Student: What is the target?

Tutor: It is a CinA C-terminal domain-containing protein from Actinomycetota, possibly just one domain of it.

Student: These are the starting sequences, with the nanobody binder numbered sequentially along its chain.

Target: MTALLAARVVKACIDTGVTLATAESLTAGLVAARIAEVPGCSAMLRGGVIAYATDVKAQVLGLNQISLEQVVSEEVASQLAQAATRVLGSDIGVGTTGVAGPDWLAGQPPGTVWIAVFDARSDVTLTTRLELKGDRAAIREGTVFASLELVLALLAKAGE

Nanobody: QVQLQESGGGLVQAGGSLKLSCTASGLTLSKYGTGWFRQIARKKREFVASISMVAGIINYLDSVKGRFIISRDDAKNTLYLQMNSLKPEDTAVYYCAASNYPLDEETPDDEAYWGQGTQVTVSS

Predicted starting complex, target first:
Amino acid sequence: MTALLAARVVKACIDTGVTLATAESLTAGLVAARIAEVPGCSAMLRGGVIAYATDVKAQVLGLNQISLEQVVSEEVASQLAQAATRVLGSDIGVGTTGVAGPDWLAGQPPGTVWIAVFDARSDVTLTTRLELKGDRAAIREGTVFASLELVLALLAKAGE
Amino acid sequence: QVQLQESGGGLVQAGGSLKLSCTASGLTLSKYGTGWFRQIARKKREFVASISMVAGIINYLDSVKGRFIISRDDAKNTLYLQMNSLKPEDTAVYYCAASNYPLDEETPDDEAYWGQGTQVTVSS
């Protein structure tokens, strides 16, 4: 299932001449890995950073420390997406942060996820909050699906 | 507790139309991948149509394209399937589904919430 969606992302990026990078927390590289399963992805996939620990987000990606007081938030997802473009030199960045479970995090139940996609060319960010069901694997996988969909939404908006 | 409740099935002559509804409680449909499947007795459930969770991407089974229209009313938390130009081969039990994932022909039964089904019978 994600293979078809990832192939659409790769094709859309190649067709429009844009590159993509990820900064991933709860998904720990799964977004980039799913894109990498598509032959030809090297034409658009710059790479990704796994910024799992909160201090790594600040140290490696330069995220604002005050923003990290609420690590599962729209602001952190947005900063992750922006940092991905800066650190990896891509046109589009994808940020993921959330609670995979089974334990709650920062007062948020499992399945609470923020994703962001950022287009550095136009300074446009799209974000969404997810309310995913199921275990850790289901939540992480659902985040991958949602991230790829949000990239397609961003690219469609850019073609308007 | 998640519950999906289909309605709108019935008996209709070939060429006719029906509109199916699926009302949800315990989840907000606009936050999930949603869709319709159908099942003829003793056969595997068949994908009919879906709307994806984030981008709102709509997909149809090839044999229903142009005849069926999937839609969602977020204010009513209700998913619809408008079925036009019905054929006897559309006779089936129709199921509503919701998932963390985009729904398609490969969706496992345990990766979605399912309704109880509503019978659609198309006579010649």
């Amino acid at each position: 299932m994600t293979a078809l969606l990832a192939a659409r992302v790769v094709k859309a990026c190649i067709d429009t001449g844009v590159t993509l990078a990820t900064a991933e927390s709860l998904t720990a590289g799964l977004v980039a890995a799913r894109i990498a399963e598509v032959p030809g992805c090297s034409a658009m996939l710059r790479g990704g950073v796994i910024a799992y620990a909160t201090d790594v987000k600040a140290q490696v990606l330069g995220l604002n420390q005050i923003s990290l007081e609420q690590v599962v938030s729209e602001e952190v997802a947005s900063q992750l997406a922006q940092a991905a473009t800066r650190v990896l030199g891509s046109d589009i960045g994808v940020g993921t942060t959330g609670v995979a479970g089974p334990d709650w995090l920062a007062g948020q139940p499992p399945g609470t996820v923020w994703i962001a996609v950022f287009d550095a060319r136009s300074d446009v960010t799209l974000t969404t909050r997810l309310e995913l069901k199921g275990d850790r694997a289901a939540i992480r996988e659902g985040t991958v699906f949602a991230s790829l969909e949000l990239v397609l939404a961003l690219l469609a908006k850019a073609g308007e | 507790q998640v519950q999906l409740q289909e309605s709108g099935g019935g008996l209709v002559q070939a060429g006719g139309s029906l509109k199916l509804s699926c009302t949800a409680s315990g989840l907000t449909l606009s936050k999930y991948g949603t869709g319709w499947f159908r099942q003829i007795a003793r056969k595997k459930r068949e994908f009919v149509a879906s709307i994806s969770m984030v981008a709102g991407i709509i997909n149809y089974l090839d044999s229903v394209k142009g005849r069926f229209i999937i839609s969602r009313d977020d204010a009513k938390n209700t998913l619809y399937l408008q079925m036009n130009s019905l054929k006897p081969e559309d006779t089936a039990v129709y199921y509503c589904a919701a998932s963390n994932y985009p729904l398609d022909e490969e969706t496992p039964d345990d990766e979605a919430y399912w309704g109880q089904g509503t019978q659609v019978t198309v006579s010649s």

Where is the site?

Tutor: It spans the target's first helix, the strand R129 to E131, the loop at L132 and K133, and a helix including E141, F145 and E149. All structures and outcomes here are computed from modelled interfaces, not measured.

Student: The first trial is S52G in the binder's CDR2, where serine hydrogen-bonds to target E149. Does it weaken or strengthen the grip?

Tutor: It weakens the predicted grip. Glycine only grazes E149, and neighbouring contacts rearrange, with binder A55 losing its backbone bond to E149 and binder M53 gaining one. The serine hydroxyl probably helps position the loop. The start remains the running best.

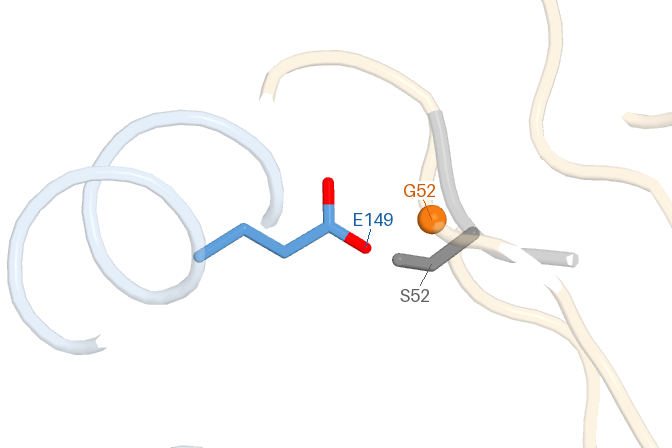
S52G beside target E149, with the old side chain gray, the new one orange and target residues blue. Dashes in these pictures mark polar contacts in a single prediction; a bond that most other predictions lack is treated as absent in the text.

Student: In CDR1, Y32 hydrogen-bonds to the backbone of target E131 and rests against target K133. Does Y32F bind more tightly than the running best?

Tutor: Yes, it is predicted to, and it becomes the running best. The ring still meets K133, while the hydrogen bond goes. Perhaps that bond does not repay the cost of stripping water from the hydroxyl.

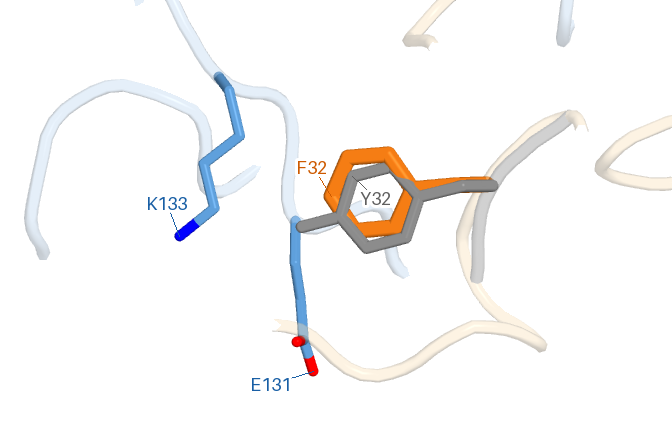
Y32F with target E131 and K133.

Student: D104 in CDR3 lies against target M1. Any binding benefit from D104L?

Tutor: None, it is a predicted liability. Leucine also touches M1, so the contacts do not explain the loss.

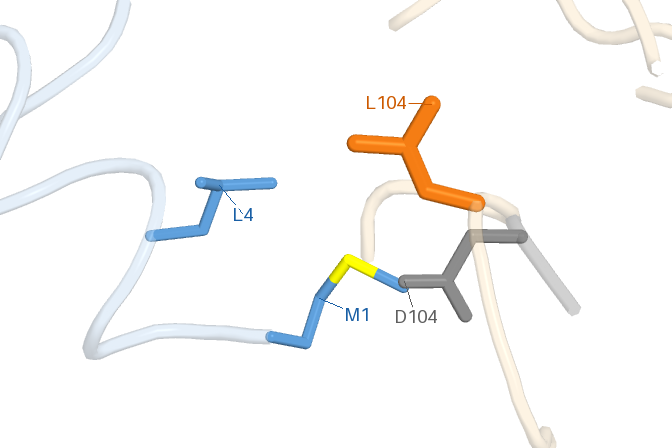
D104L with target M1 and L4.

Student: CDR1's K31 bonds to the backbone of target R129 and leans on target E131. Which way does K31Q move the grip?

Tutor: The modelled grip is much weaker. Glutamine keeps the backbone bond but leaves E131, and binder M53 shifts from target L132 and A146 to E149. Lysine's reach and positive charge plausibly suit the acidic E131.

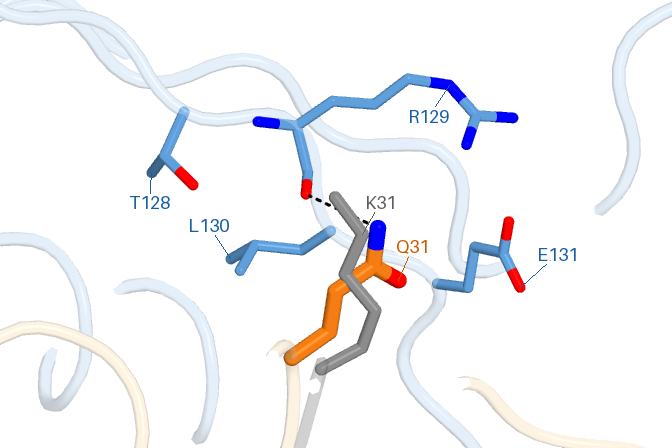
K31Q with target R129, L130 and E131.

Student: Binder F32 rests on target K133. Is the F32G variant tighter than the running best?

Tutor: No, predicted binding is far weaker, and no reliable pose emerges. The ring probably supplies needed packing along the lysine's hydrocarbon chain, and glycine may also loosen CDR1.

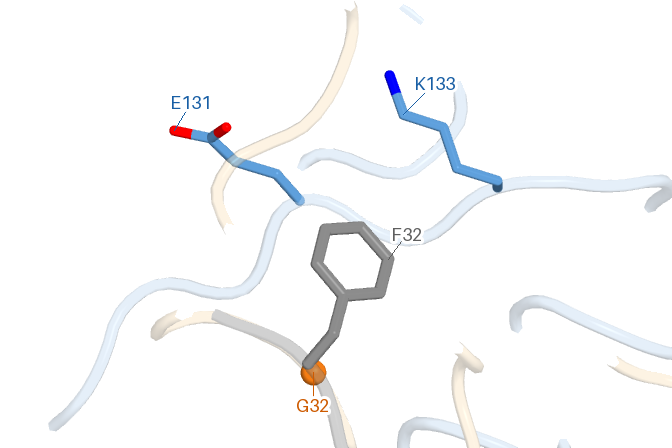
F32G with target E131 and K133.

Student: Y101 in CDR3 covers target E141, G142 and F145. Is there anything to gain from Y101L?

Tutor: Yes, a predicted benefit, so it joins Y32F in the running best. Leucine keeps E141 and F145 but leaves G142, and binder D104 gains a hydrogen bond to the backbone of target M1. A smaller hydrophobic side chain may let the loop settle better against the helix.

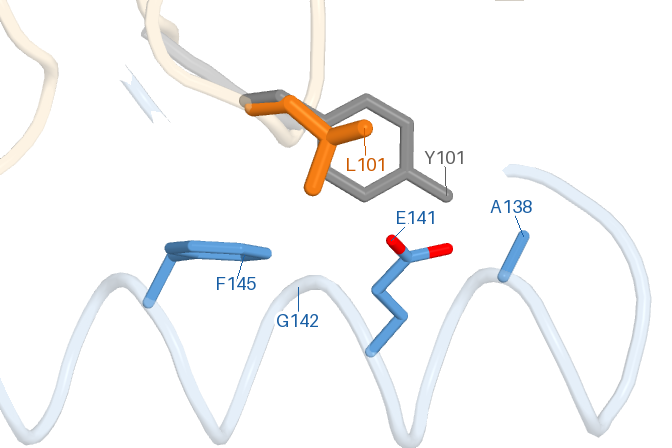
Y101L with target E141, G142 and F145.

Student: Next door, binder P102 contacts target T2 and F145. Does P102L strengthen or weaken the hold?

Tutor: It weakens it in the prediction. Leucine only brushes F145. Binder L103 picks up target L5 and F145, but binder D104 loses its bond to M1. Proline's rigidity likely maintains the shape of CDR3.

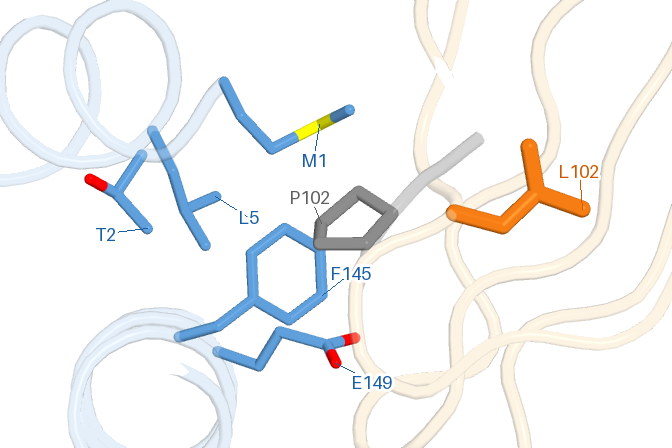
P102L with target T2, L5 and F145.

Student: Binder D104 now both touches target M1 and bonds to its backbone. On this running best, does D104L bind more tightly?

Tutor: No, computed binding is far weaker. Leucine still touches M1, but its side chain cannot hydrogen-bond. With that bond now at stake, it makes sense that the same edit costs more than before.

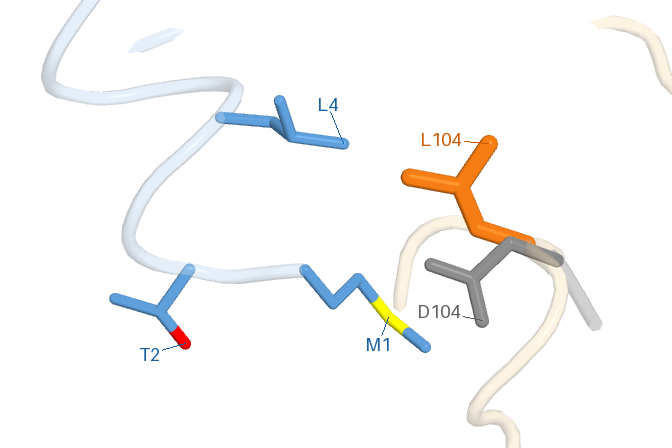
D104L with target M1, T2 and L4.

Student: L103 in CDR3 only grazes target M1. Does L103Y help binding?

Tutor: No, it is a large predicted liability. Tyrosine finds no lasting target contact, binder D104 loses its bond to M1, and binder E111 comes near the similarly negative target D135. Leucine may matter mainly by shaping the loop.

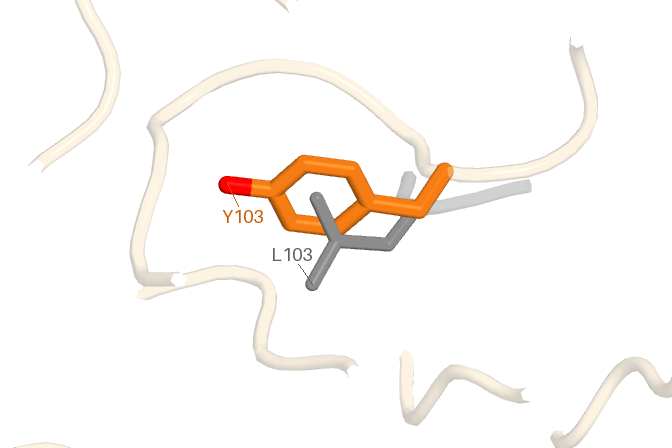
L103Y, with no target residue close enough to be drawn.

Student: What does D104G do to the grip, given that the binder's aspartate touches and bonds to target M1?

Tutor: It loosens the modelled grip. Glycine makes no consistent target contact. Together with the leucine trials, this suggests that the position prefers a polar side chain able to accept a hydrogen bond.

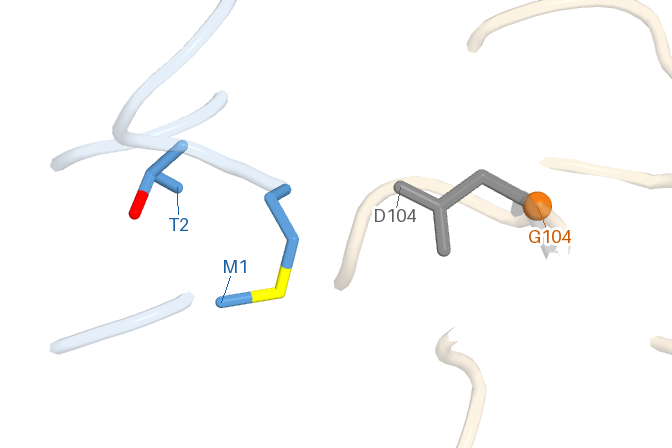
D104G with target M1 and T2.

Student: CDR3's N100 sits against target L132 and bonds to the backbone of target K133. Does N100V bind more tightly than the running best?

Tutor: No, binding is predicted to be weaker. The binder adopts a different pose, with valine against target M1. Asparagine's amide probably helps fix the orientation, though the changed pose makes a single cause hard to assign.

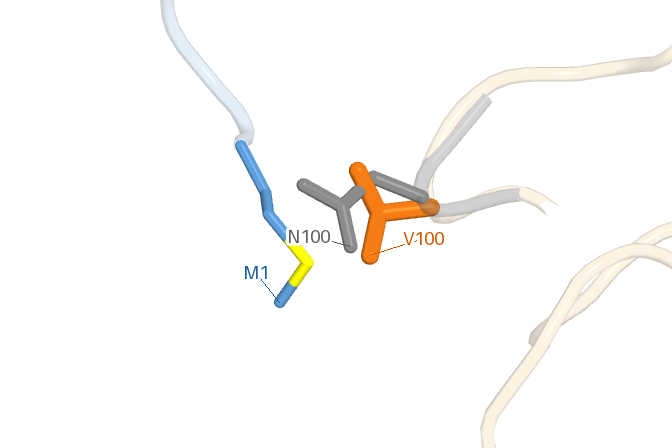
N100V with target M1, the old binder laid onto the new pose.

Student: M53 in CDR2 nestles against target L132 and A146. Any benefit from M53L?

Tutor: None, the predicted loss is large. Leucine only skims target L130, A146 and E149. Binder A55 stops packing against E149, and binder D104 loses its bond to M1. Flexible, unbranched methionine seems to reach where branched leucine cannot.

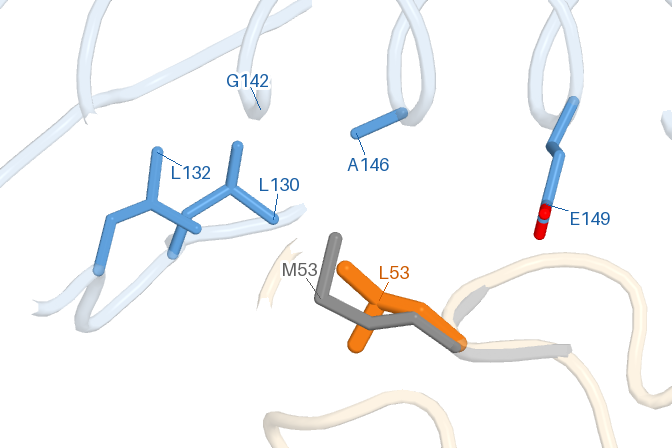
M53L with target L130, L132, A146 and E149.

Student: Binder V54 touches target A146, E149 and L150, and its backbone bonds to E149. Does V54Y tighten or loosen the grip?

Tutor: It greatly loosens the predicted grip, leaving no trustworthy pose. The space against this helix is probably too small for a tyrosine ring.

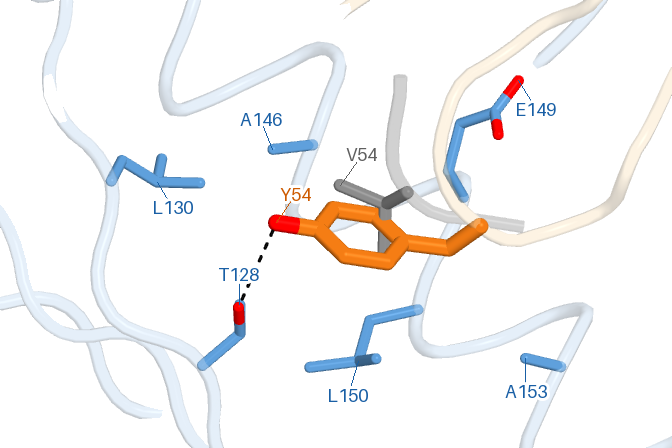
V54Y with target A146, E149 and L150.

Student: Binder K31 still bonds to target R129's backbone and touches target E131. Is K31R tighter than the running best?

Tutor: No, modelled binding is weaker. Arginine keeps both contacts and adds a salt bridge to E131, but its charge also sits near the positive R129. That repulsion may outweigh the gain.

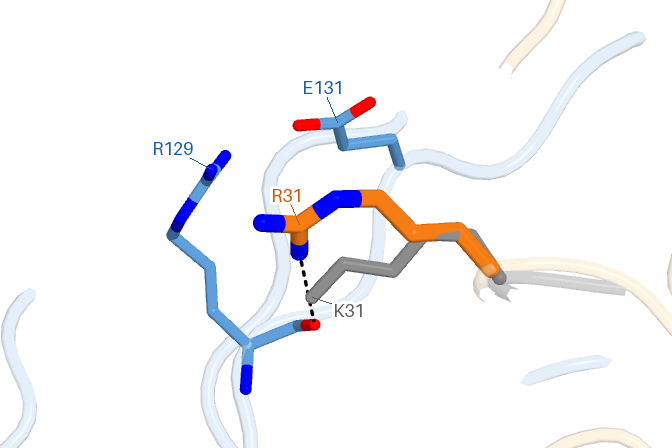
K31R with target R129 and E131.

Student: Binder L103 has just that light touch on target M1. Does binding gain from L103Q?

Tutor: No, it is a major predicted liability. Like tyrosine, glutamine holds no stable target contact, and binder D104 again loses its bond to M1. Both results suggest that leucine supports its neighbour indirectly.

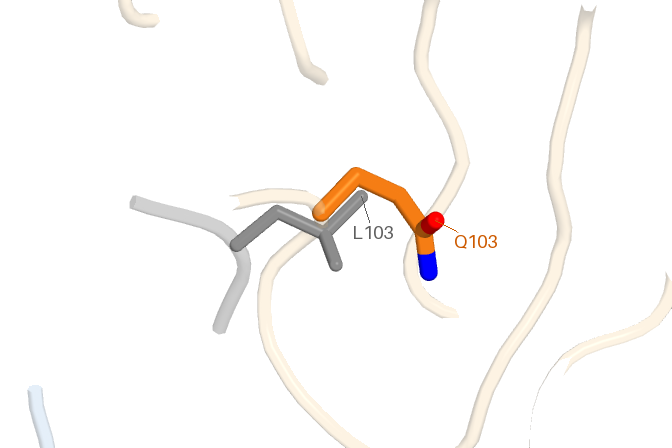
L103Q, with no target residue near enough to be drawn.

Student: Which design is best overall?

Tutor: The one carrying Y32F and Y101L. It is predicted to bind far better than the start, with a confidently modelled interface.

Final nanobody: QVQLQESGGGLVQAGGSLKLSCTASGLTLSKFGTGWFRQIARKKREFVASISMVAGIINYLDSVKGRFIISRDDAKNTLYLQMNSLKPEDTAVYYCAASNLPLDEETPDDEAYWGQGTQVTVSS

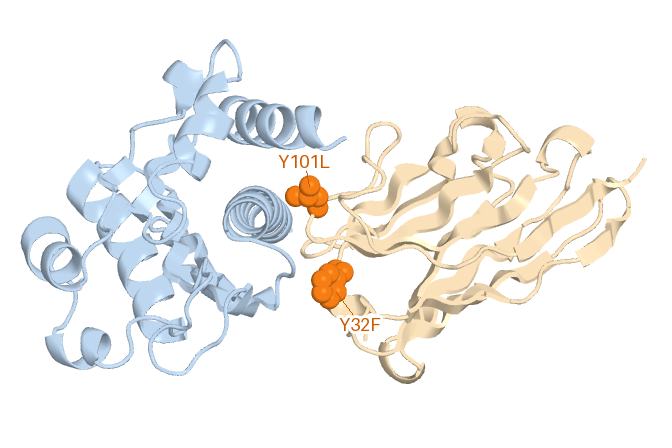
The final complex, with the target pale blue, the binder pale orange and side chains that differ from the start as orange spheres.

Student: What does this target want from a binder?

Tutor: In CDR1, the predictions favor lysine at 31, between target R129 and E131, and a hydroxyl-free ring at 32 against target K133. In CDR2, they favor serine at 52 bonding to target E149, flexible methionine at 53 against target L132 and A146, and compact valine at 54.

In CDR3, they favor leucine at 101 and proline at 102 on target F145, with leucine at 103 apparently supporting the loop. Asparagine at 100 and aspartate at 104 bond to the target's backbone at K133 and M1.

They argue against glycine at binder positions 32, 52 and 104, branching at 53, a bulky ring at 54, arginine or glutamine at 31, and hydrophobic replacements at 100 and 104. Even the barely touching 103 is best left as leucine, rather than tyrosine or glutamine.